The binder, a nanobody, covered a mixed surface on a bacterial DUF1653 domain-containing protein: a helix, neighbouring strands and loops, and both ends of the chain, with charged side chains set among nonpolar ones. All structures and binding changes described here were computed, not observed in experiments.

Target sequence: MIGGTYRHFKGNLYKVLAVAKHSETEARMVVYQKLYGEQDVWVRPYDMFLDMKETPEGFVKRFQLIQEI

Starting binder: EVQLVESGGGLVQAGGSLRLSCAASGFTLGVAPMDWYRQAPGKQRVVVASILDTGKINYSNSVKGRFTISRDNAKNTVYLQMNSLKPEDTAVYYCAALVQLPGRKTYEYWGQGTQVTVSS

Backbone model:
Amino acid sequence: MIGGTYRHFKGNLYKVLAVAKHSETEARMVVYQKLYGEQDVWVRPYDMFLDMKETPEGFVKRFQLIQEI
Amino acid sequence: EVQLVESGGGLVQAGGSLRLSCAASGFTLGVAPMDWYRQAPGKQRVVVASILDTGKINYSNSVKGRFTISRDNAKNTVYLQMNSLKPEDTAVYYCAALVQLPGRKTYEYWGQGTQVTVSS
Repeated sequence: MIGGTYRHFKGNLYKVLAVAKHSETEARMVVYQKLYGEQDVWVRPYDMFLDMKETPEGFVKRFQLIQEI
Repeated sequence: EVQLVESGGGLVQAGGSLRLSCAASGFTLGVAPMDWYRQAPGKQRVVVASILDTGKINYSNSVKGRFTISRDNAKNTVYLQMNSLKPEDTAVYYCAALVQLPGRKTYEYWGQGTQVTVSS
């Protein structure tokens, strides 16, 4: 399971709550919560959560783990 | 303890090839997303290639078609085959892994880097 706080490439913060399995497809799904606004809980396929994005600043992770010191 | 050690860097003429290796210890490589980053002089560190534990691979547009990431689980090693090298590929190359050890938080581990210099 991937846990912790992640920064989306647009700057917003999210917390990964769980990595679940889709009951019909068995695909791994990342369950994550917005750390802003109404703090909705969202789900995204594992491979899409960990994919990359071309941005003006370069090729970056869609969600970058924020490491505590 | 988790360690990543890059090797295979060096000086090569434009159009040449190099193969970088990232030897992992302290975790099983096949269970962790792995990335190659590079940092050119005076620039920010950026991703060039990624391989997920699922086997999904991503490349930046700047290296697509020239670089190939691969993984050998028996040797616990990730590779970056770099073909058709250009002077703009000159950088320190780092491997990184997103690892969750049993009973521990997920953490991103980095190697020390290996220098690649492409002369015109």

Residues were numbered sequentially along each chain, without an antibody numbering scheme. Each mutant was made from, and compared with, the best design so far, called the incumbent.

The binder was first altered by proline in place of Thr106, in CDR3, and its predicted grip stayed about as it was. Threonine had only grazed target Met1, Ile2, Tyr6 and Leu65, whereas proline rested against Met1, Gly4 and Leu65. Binder Gln100 gained contacts with target Met1 and Ile2. Framework Val47 reached target Val60 but lost its backbone hydrogen bond to Phe59, perhaps offsetting the gains. The starting design remained the incumbent.

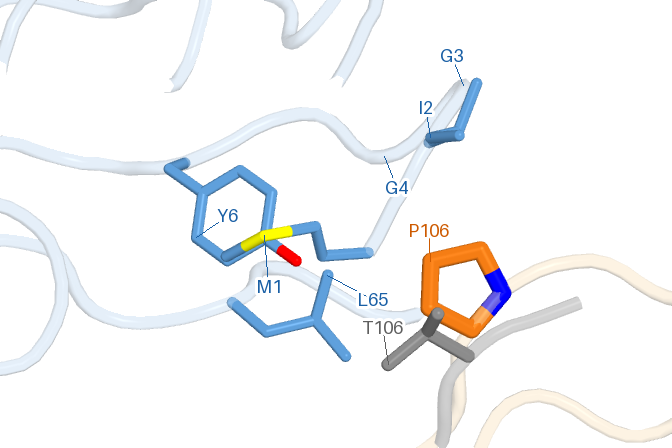
Proline (orange) in place of Thr106 (gray), with target residues including Met1, Gly4 and Leu65 in blue. Only one of the repeated predictions is pictured each time, with dashes for its possible hydrogen bonds; some don't hold up in repeat predictions, and the text doesn't count them.

Glutamine in place of Asp35, in CDR1, rendered the binder more potent in predicted binding. Aspartate had formed a salt bridge with target Lys61. The longer, neutral glutamine hydrogen-bonded to that lysine and lay against both it and target Met52, a fit that may have outweighed the lost charge pairing. Binder Pro33 and Lys105 also met target Leu50 and Ile69, respectively. Binder Tyr107 shifted from target Gln67 to Glu68, and binder Glu108 lost its backbone hydrogen bond to Gln67. This mutant became the incumbent.

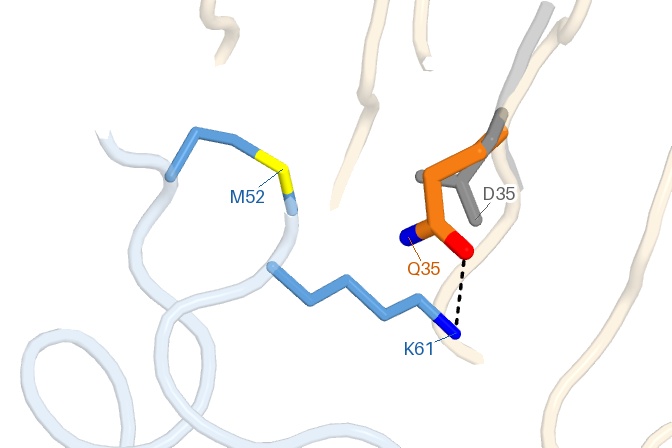
Glutamine in place of Asp35, with target Met52 and Lys61.

Phenylalanine in place of Leu52, in CDR2, was computed to be highly detrimental. Leucine had nestled against Asp47 and Leu50 of the target helix, but the mutant could not be placed reliably on the target. The aromatic ring may have been the wrong shape for this site.

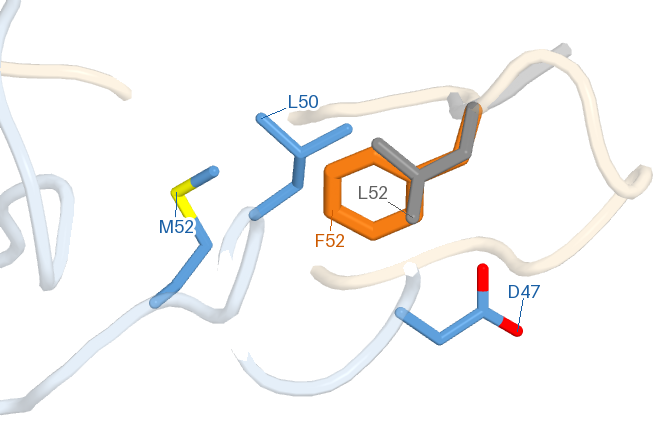
Phenylalanine in place of Leu52, overlaid on the incumbent's pose, with target Asp47, Leu50 and Met52.

Lysine in place of Gln35 was predicted to leave the binder far less able to bind. Glutamine had engaged target Met52 and Lys61; with lysine, no dependable binding arrangement emerged. A positive charge facing Lys61 was plausibly a poor exchange for a hydrogen-bond acceptor.

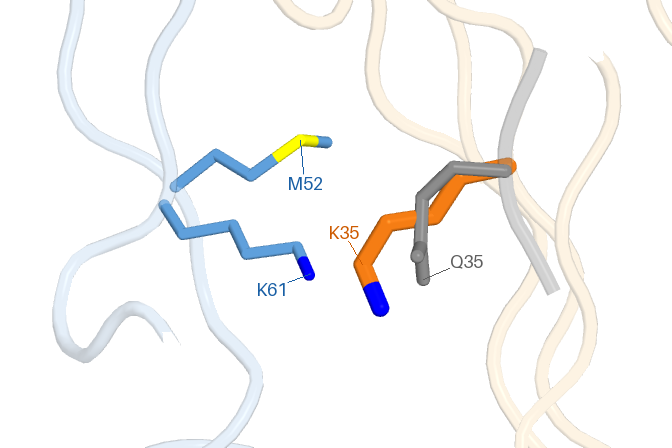
Lysine in place of Gln35, with target Met52 and Lys61.

Lysine in place of Thr106 was, by prediction, a large setback. In the incumbent, threonine touched target Met1 and hydrogen-bonded to its backbone. The mutant's position was uncertain, although a long, charged side chain might have suited this largely nonpolar patch poorly.

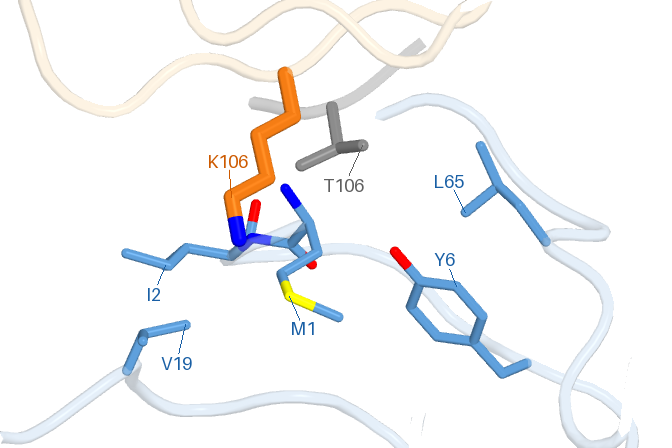
Lysine in place of Thr106, overlaid on the incumbent's pose, with target Met1, Ile2, Tyr6, Val19 and Leu65.

The modelled affinity with glutamate in place of Asp53, in CDR2, trailed the incumbent's by a wide margin. Aspartate had formed a salt bridge with target Arg28 while touching and hydrogen-bonding to Tyr46. Glutamate kept the charge yet gave no trustworthy complex, suggesting that side-chain length mattered here.

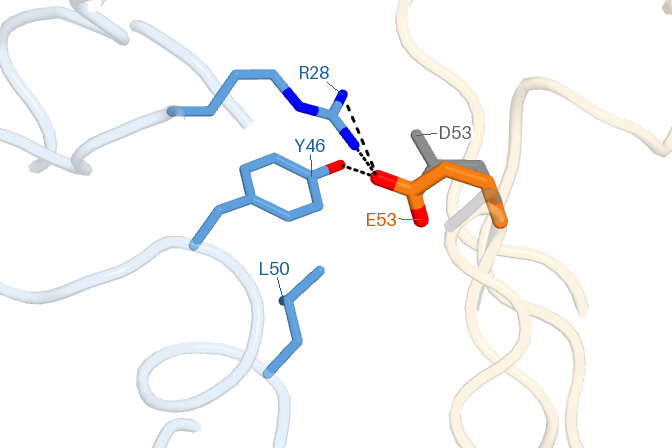
Glutamate in place of Asp53, with target Arg28, Tyr46 and Leu50.

With leucine in place of Thr54, also in CDR2, the predicted grip loosened sharply. Threonine had sat against target Tyr46 and Asp47, hydrogen-bonding to the latter. The mutant's placement was unresolved, possibly because leucine added bulk and removed the hydroxyl.

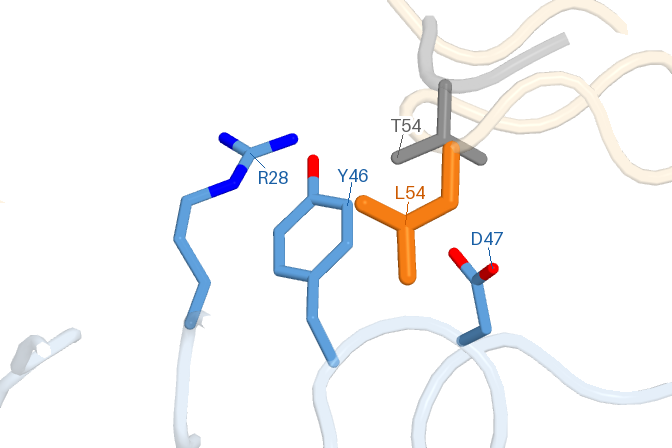
Leucine in place of Thr54, overlaid on the incumbent's pose, with target Arg28, Tyr46 and Asp47.

Leucine in place of Gln35 rendered the binder far less potent in computed binding. No clear docking arrangement emerged. Leucine could in principle have covered target Met52 but could not hydrogen-bond to Lys61, so, like lysine, it pointed to a need for an acceptor here.

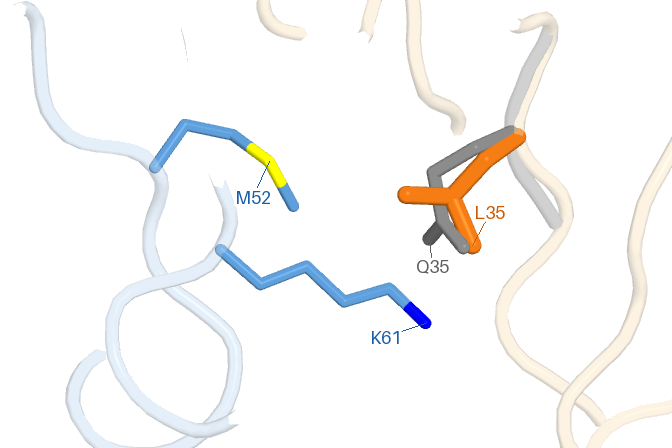
Leucine in place of Gln35, overlaid on the incumbent's pose, with target Met52 and Lys61.

The computed verdict on valine in place of Gln100, in CDR3, was strongly detrimental. Glutamine had merely brushed target Met1 and Ile2, and valine made no consistent contact. So small a change in contacts did not explain the size of the loss.

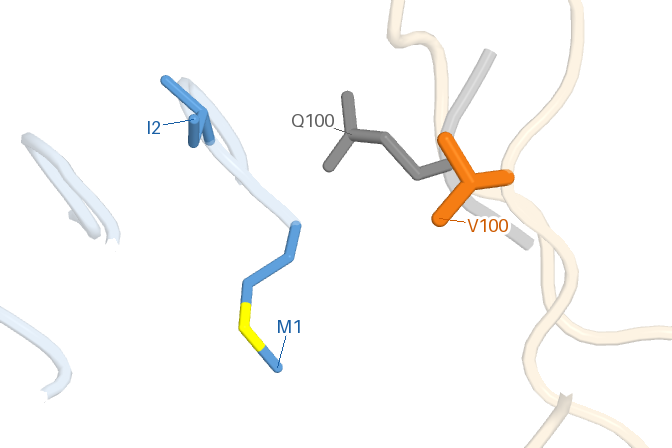
Valine in place of Gln100, with target Met1 and Ile2.

Proline in place of Thr106, now alongside Gln35, was predicted to leave the binder better able to bind. Threonine's hydrogen bond to the target Met1 backbone gave way to a ring seated against Met1, Gly4 and Leu65. Binder Tyr107 and Glu108 regained their contacts with target Gln67, while those of binder Lys105 and Tyr107 with target Ile69 and Glu68 lapsed. This time binder Val47 did not lose a backbone hydrogen bond, which may partly explain the different outcome. The mutant became the incumbent.

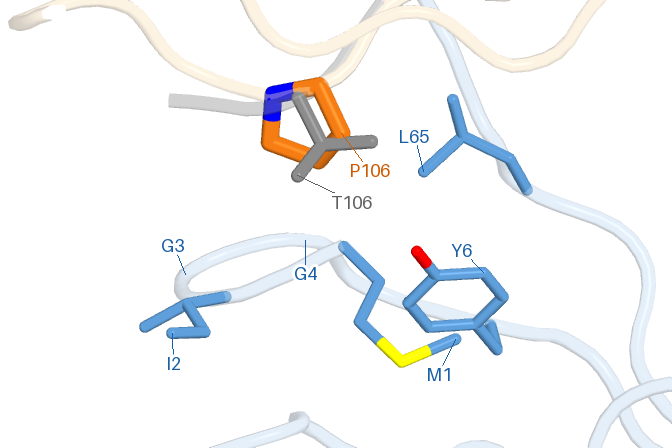
Proline in place of Thr106, with target residues including Met1, Gly4 and Leu65.

Alanine in place of Leu98, in CDR3, was a major predicted setback. Leucine had leaned on target Leu65, whereas alanine kept no lasting contact. Binder Pro33 also parted from target Leu50, and binder Gln100 from target Met1, suggesting that the larger nonpolar side chain supported the surrounding interface.

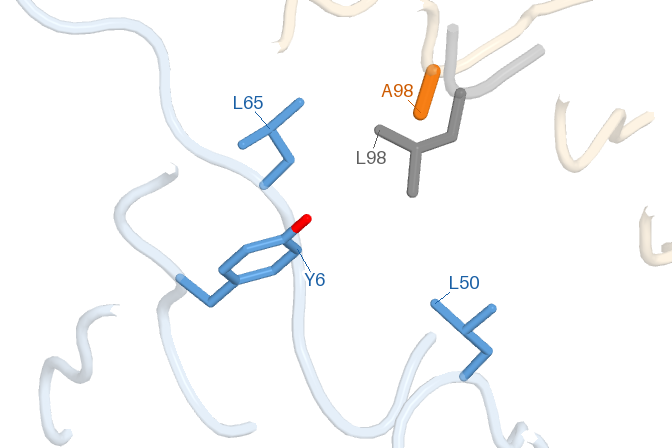
Alanine in place of Leu98, with target Tyr6, Leu50 and Leu65.

The expected affinity with valine in place of Asn58, in CDR2, fell far below the incumbent's. Asparagine had contacted target Met52, but valine met Phe59 instead. A short, branched side chain may have been unable to maintain the methionine contact.

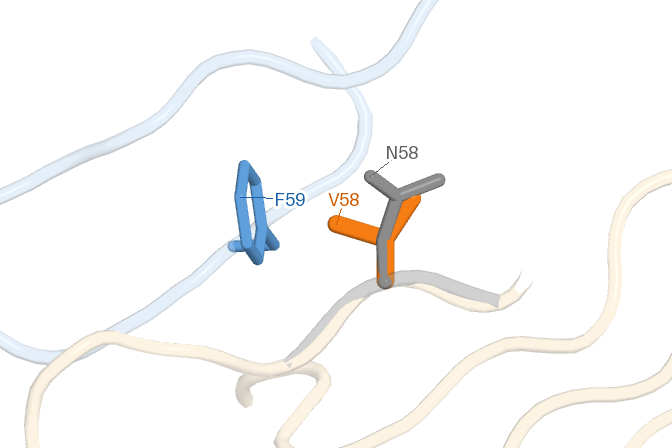
Valine in place of Asn58, with target Phe59 and the incumbent overlaid on the mutant's pose.

Threonine in place of Pro33, in CDR1, greatly loosened the modelled grip. Proline had rested on target Leu50, and the mutant could not be positioned with confidence. The ring may have supplied both nonpolar contact and a restraint on loop shape.

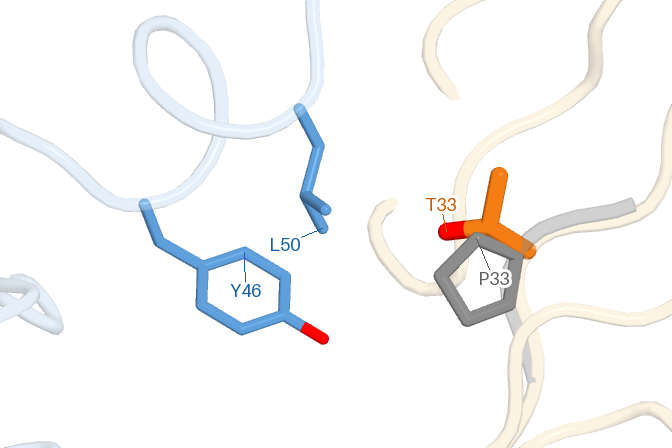
Threonine in place of Pro33, overlaid on the incumbent's pose, with target Tyr46 and Leu50.

Glycine in place of Thr54 made predicted binding much less potent. It removed the side chain that had engaged target Tyr46 and Asp47, and the complex became uncertain. Together with the leucine mutant, this suggested that the helix preferred a compact, hydrogen-bonding partner.

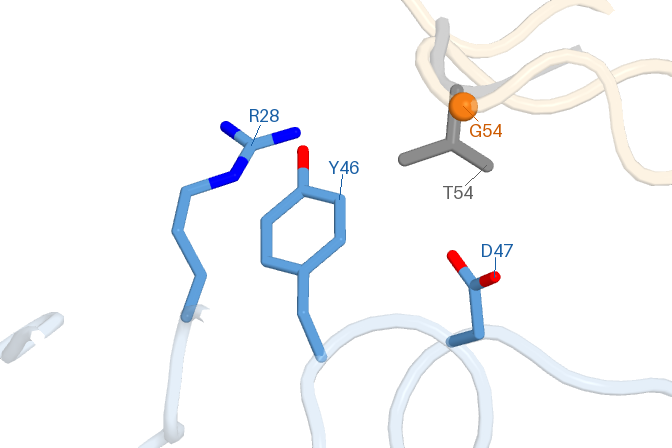
Glycine in place of Thr54, overlaid on the incumbent's pose, with target Arg28, Tyr46 and Asp47.

Methionine in place of Leu52 was computed to be severely detrimental. Leucine's fit against target Asp47 and Leu50 gave way to an ill-defined arrangement. Since phenylalanine had also fared badly, leucine's shape probably mattered beyond its hydrophobicity.

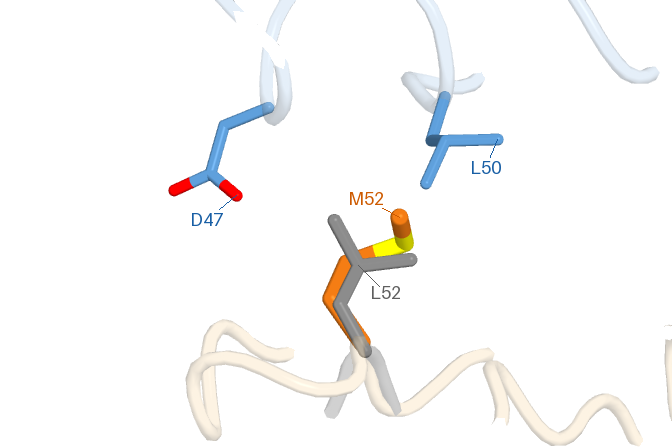
Methionine in place of Leu52, overlaid on the incumbent's pose, with target Asp47 and Leu50.

Threonine in place of Lys56, in CDR2, was expected to leave the binder about as able to bind. Lysine had lain against target Asp47, while threonine hydrogen-bonded to it, apparently an even trade. The substitution was not carried forward.

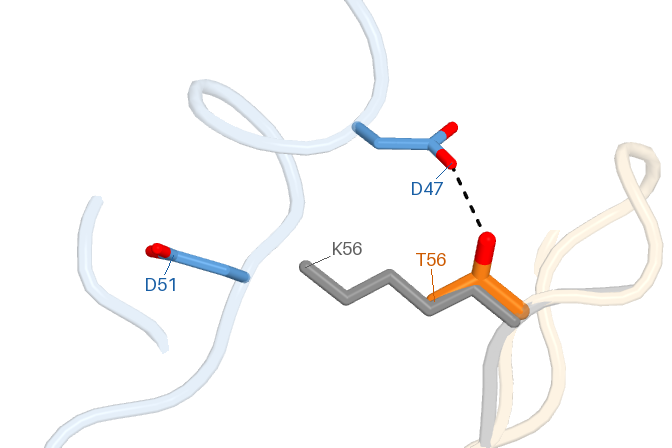
Threonine in place of Lys56, with target Asp47 and Asp51.

Phenylalanine in place of Tyr107, in CDR3, was predicted to be roughly a wash. Either ring contacted target Gln67, implying that the hydroxyl contributed little. The incumbent kept its tyrosine.

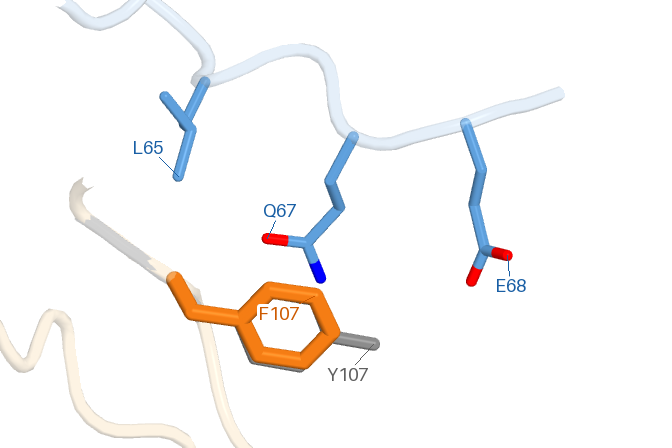
Phenylalanine in place of Tyr107, with target Leu65, Gln67 and Glu68.

The predicted affinity conferred by glutamine in place of Asn58 exceeded the incumbent's. Glutamine preserved the contact with target Met52, added one with Asp51 and hydrogen-bonded to the Met52 backbone. Its extra methylene probably brought the amide within reach of a bond that valine could not have offered. This substitution was kept.

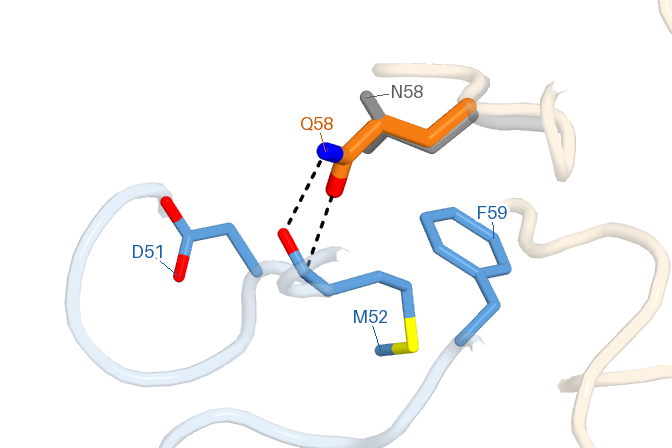
Glutamine in place of Asn58, with target Asp51, Met52 and Phe59.

The best design overall thus carried Gln35, Gln58 and Pro106. It ranked far above the start in predicted binding, and its interface was modelled with confidence.

Final binder: EVQLVESGGGLVQAGGSLRLSCAASGFTLGVAPMQWYRQAPGKQRVVVASILDTGKIQYSNSVKGRFTISRDNAKNTVYLQMNSLKPEDTAVYYCAALVQLPGRKPYEYWGQGTQVTVSS

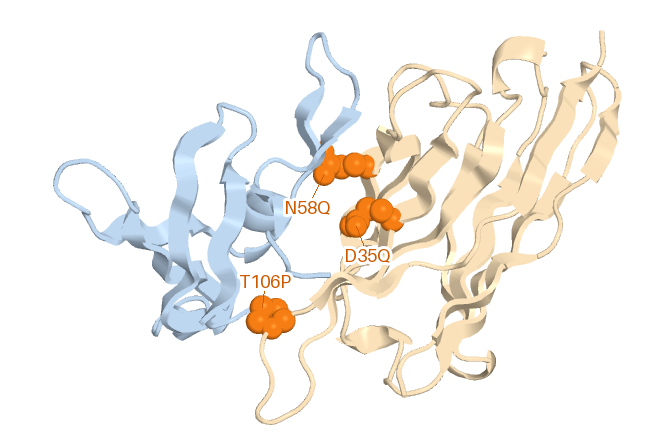
The final complex, with the target pale blue, the binder pale orange and side chains differing from the start as orange spheres.

Against the target helix and nearby Arg28, the predictions favored closely fitted binder side chains: proline at 33, leucine at 52, aspartate at 53 and threonine at 54. Around target Met52 and Lys61, they favored glutamines at binder positions 35 and 58, long enough to combine packing with hydrogen bonding. In CDR3, they favored leucine at 98 against target Leu65, glutamine at 100, which in the final model hydrogen-bonded to the backbone of target Met1 and Ile2, and proline at 106 once Gln35 was present. Binder Val47, Asn61 and Glu108 also engaged target Phe59, Glu54 and Lys61, respectively, but were never varied.

Binder positions 56 and 107 tolerated threonine and phenylalanine, respectively. The predictions argued against lysine at 35 or 106, aliphatic replacements for the interface amides, truncation at 54 or 98, and even conservative changes of length or shape at 52 and 53.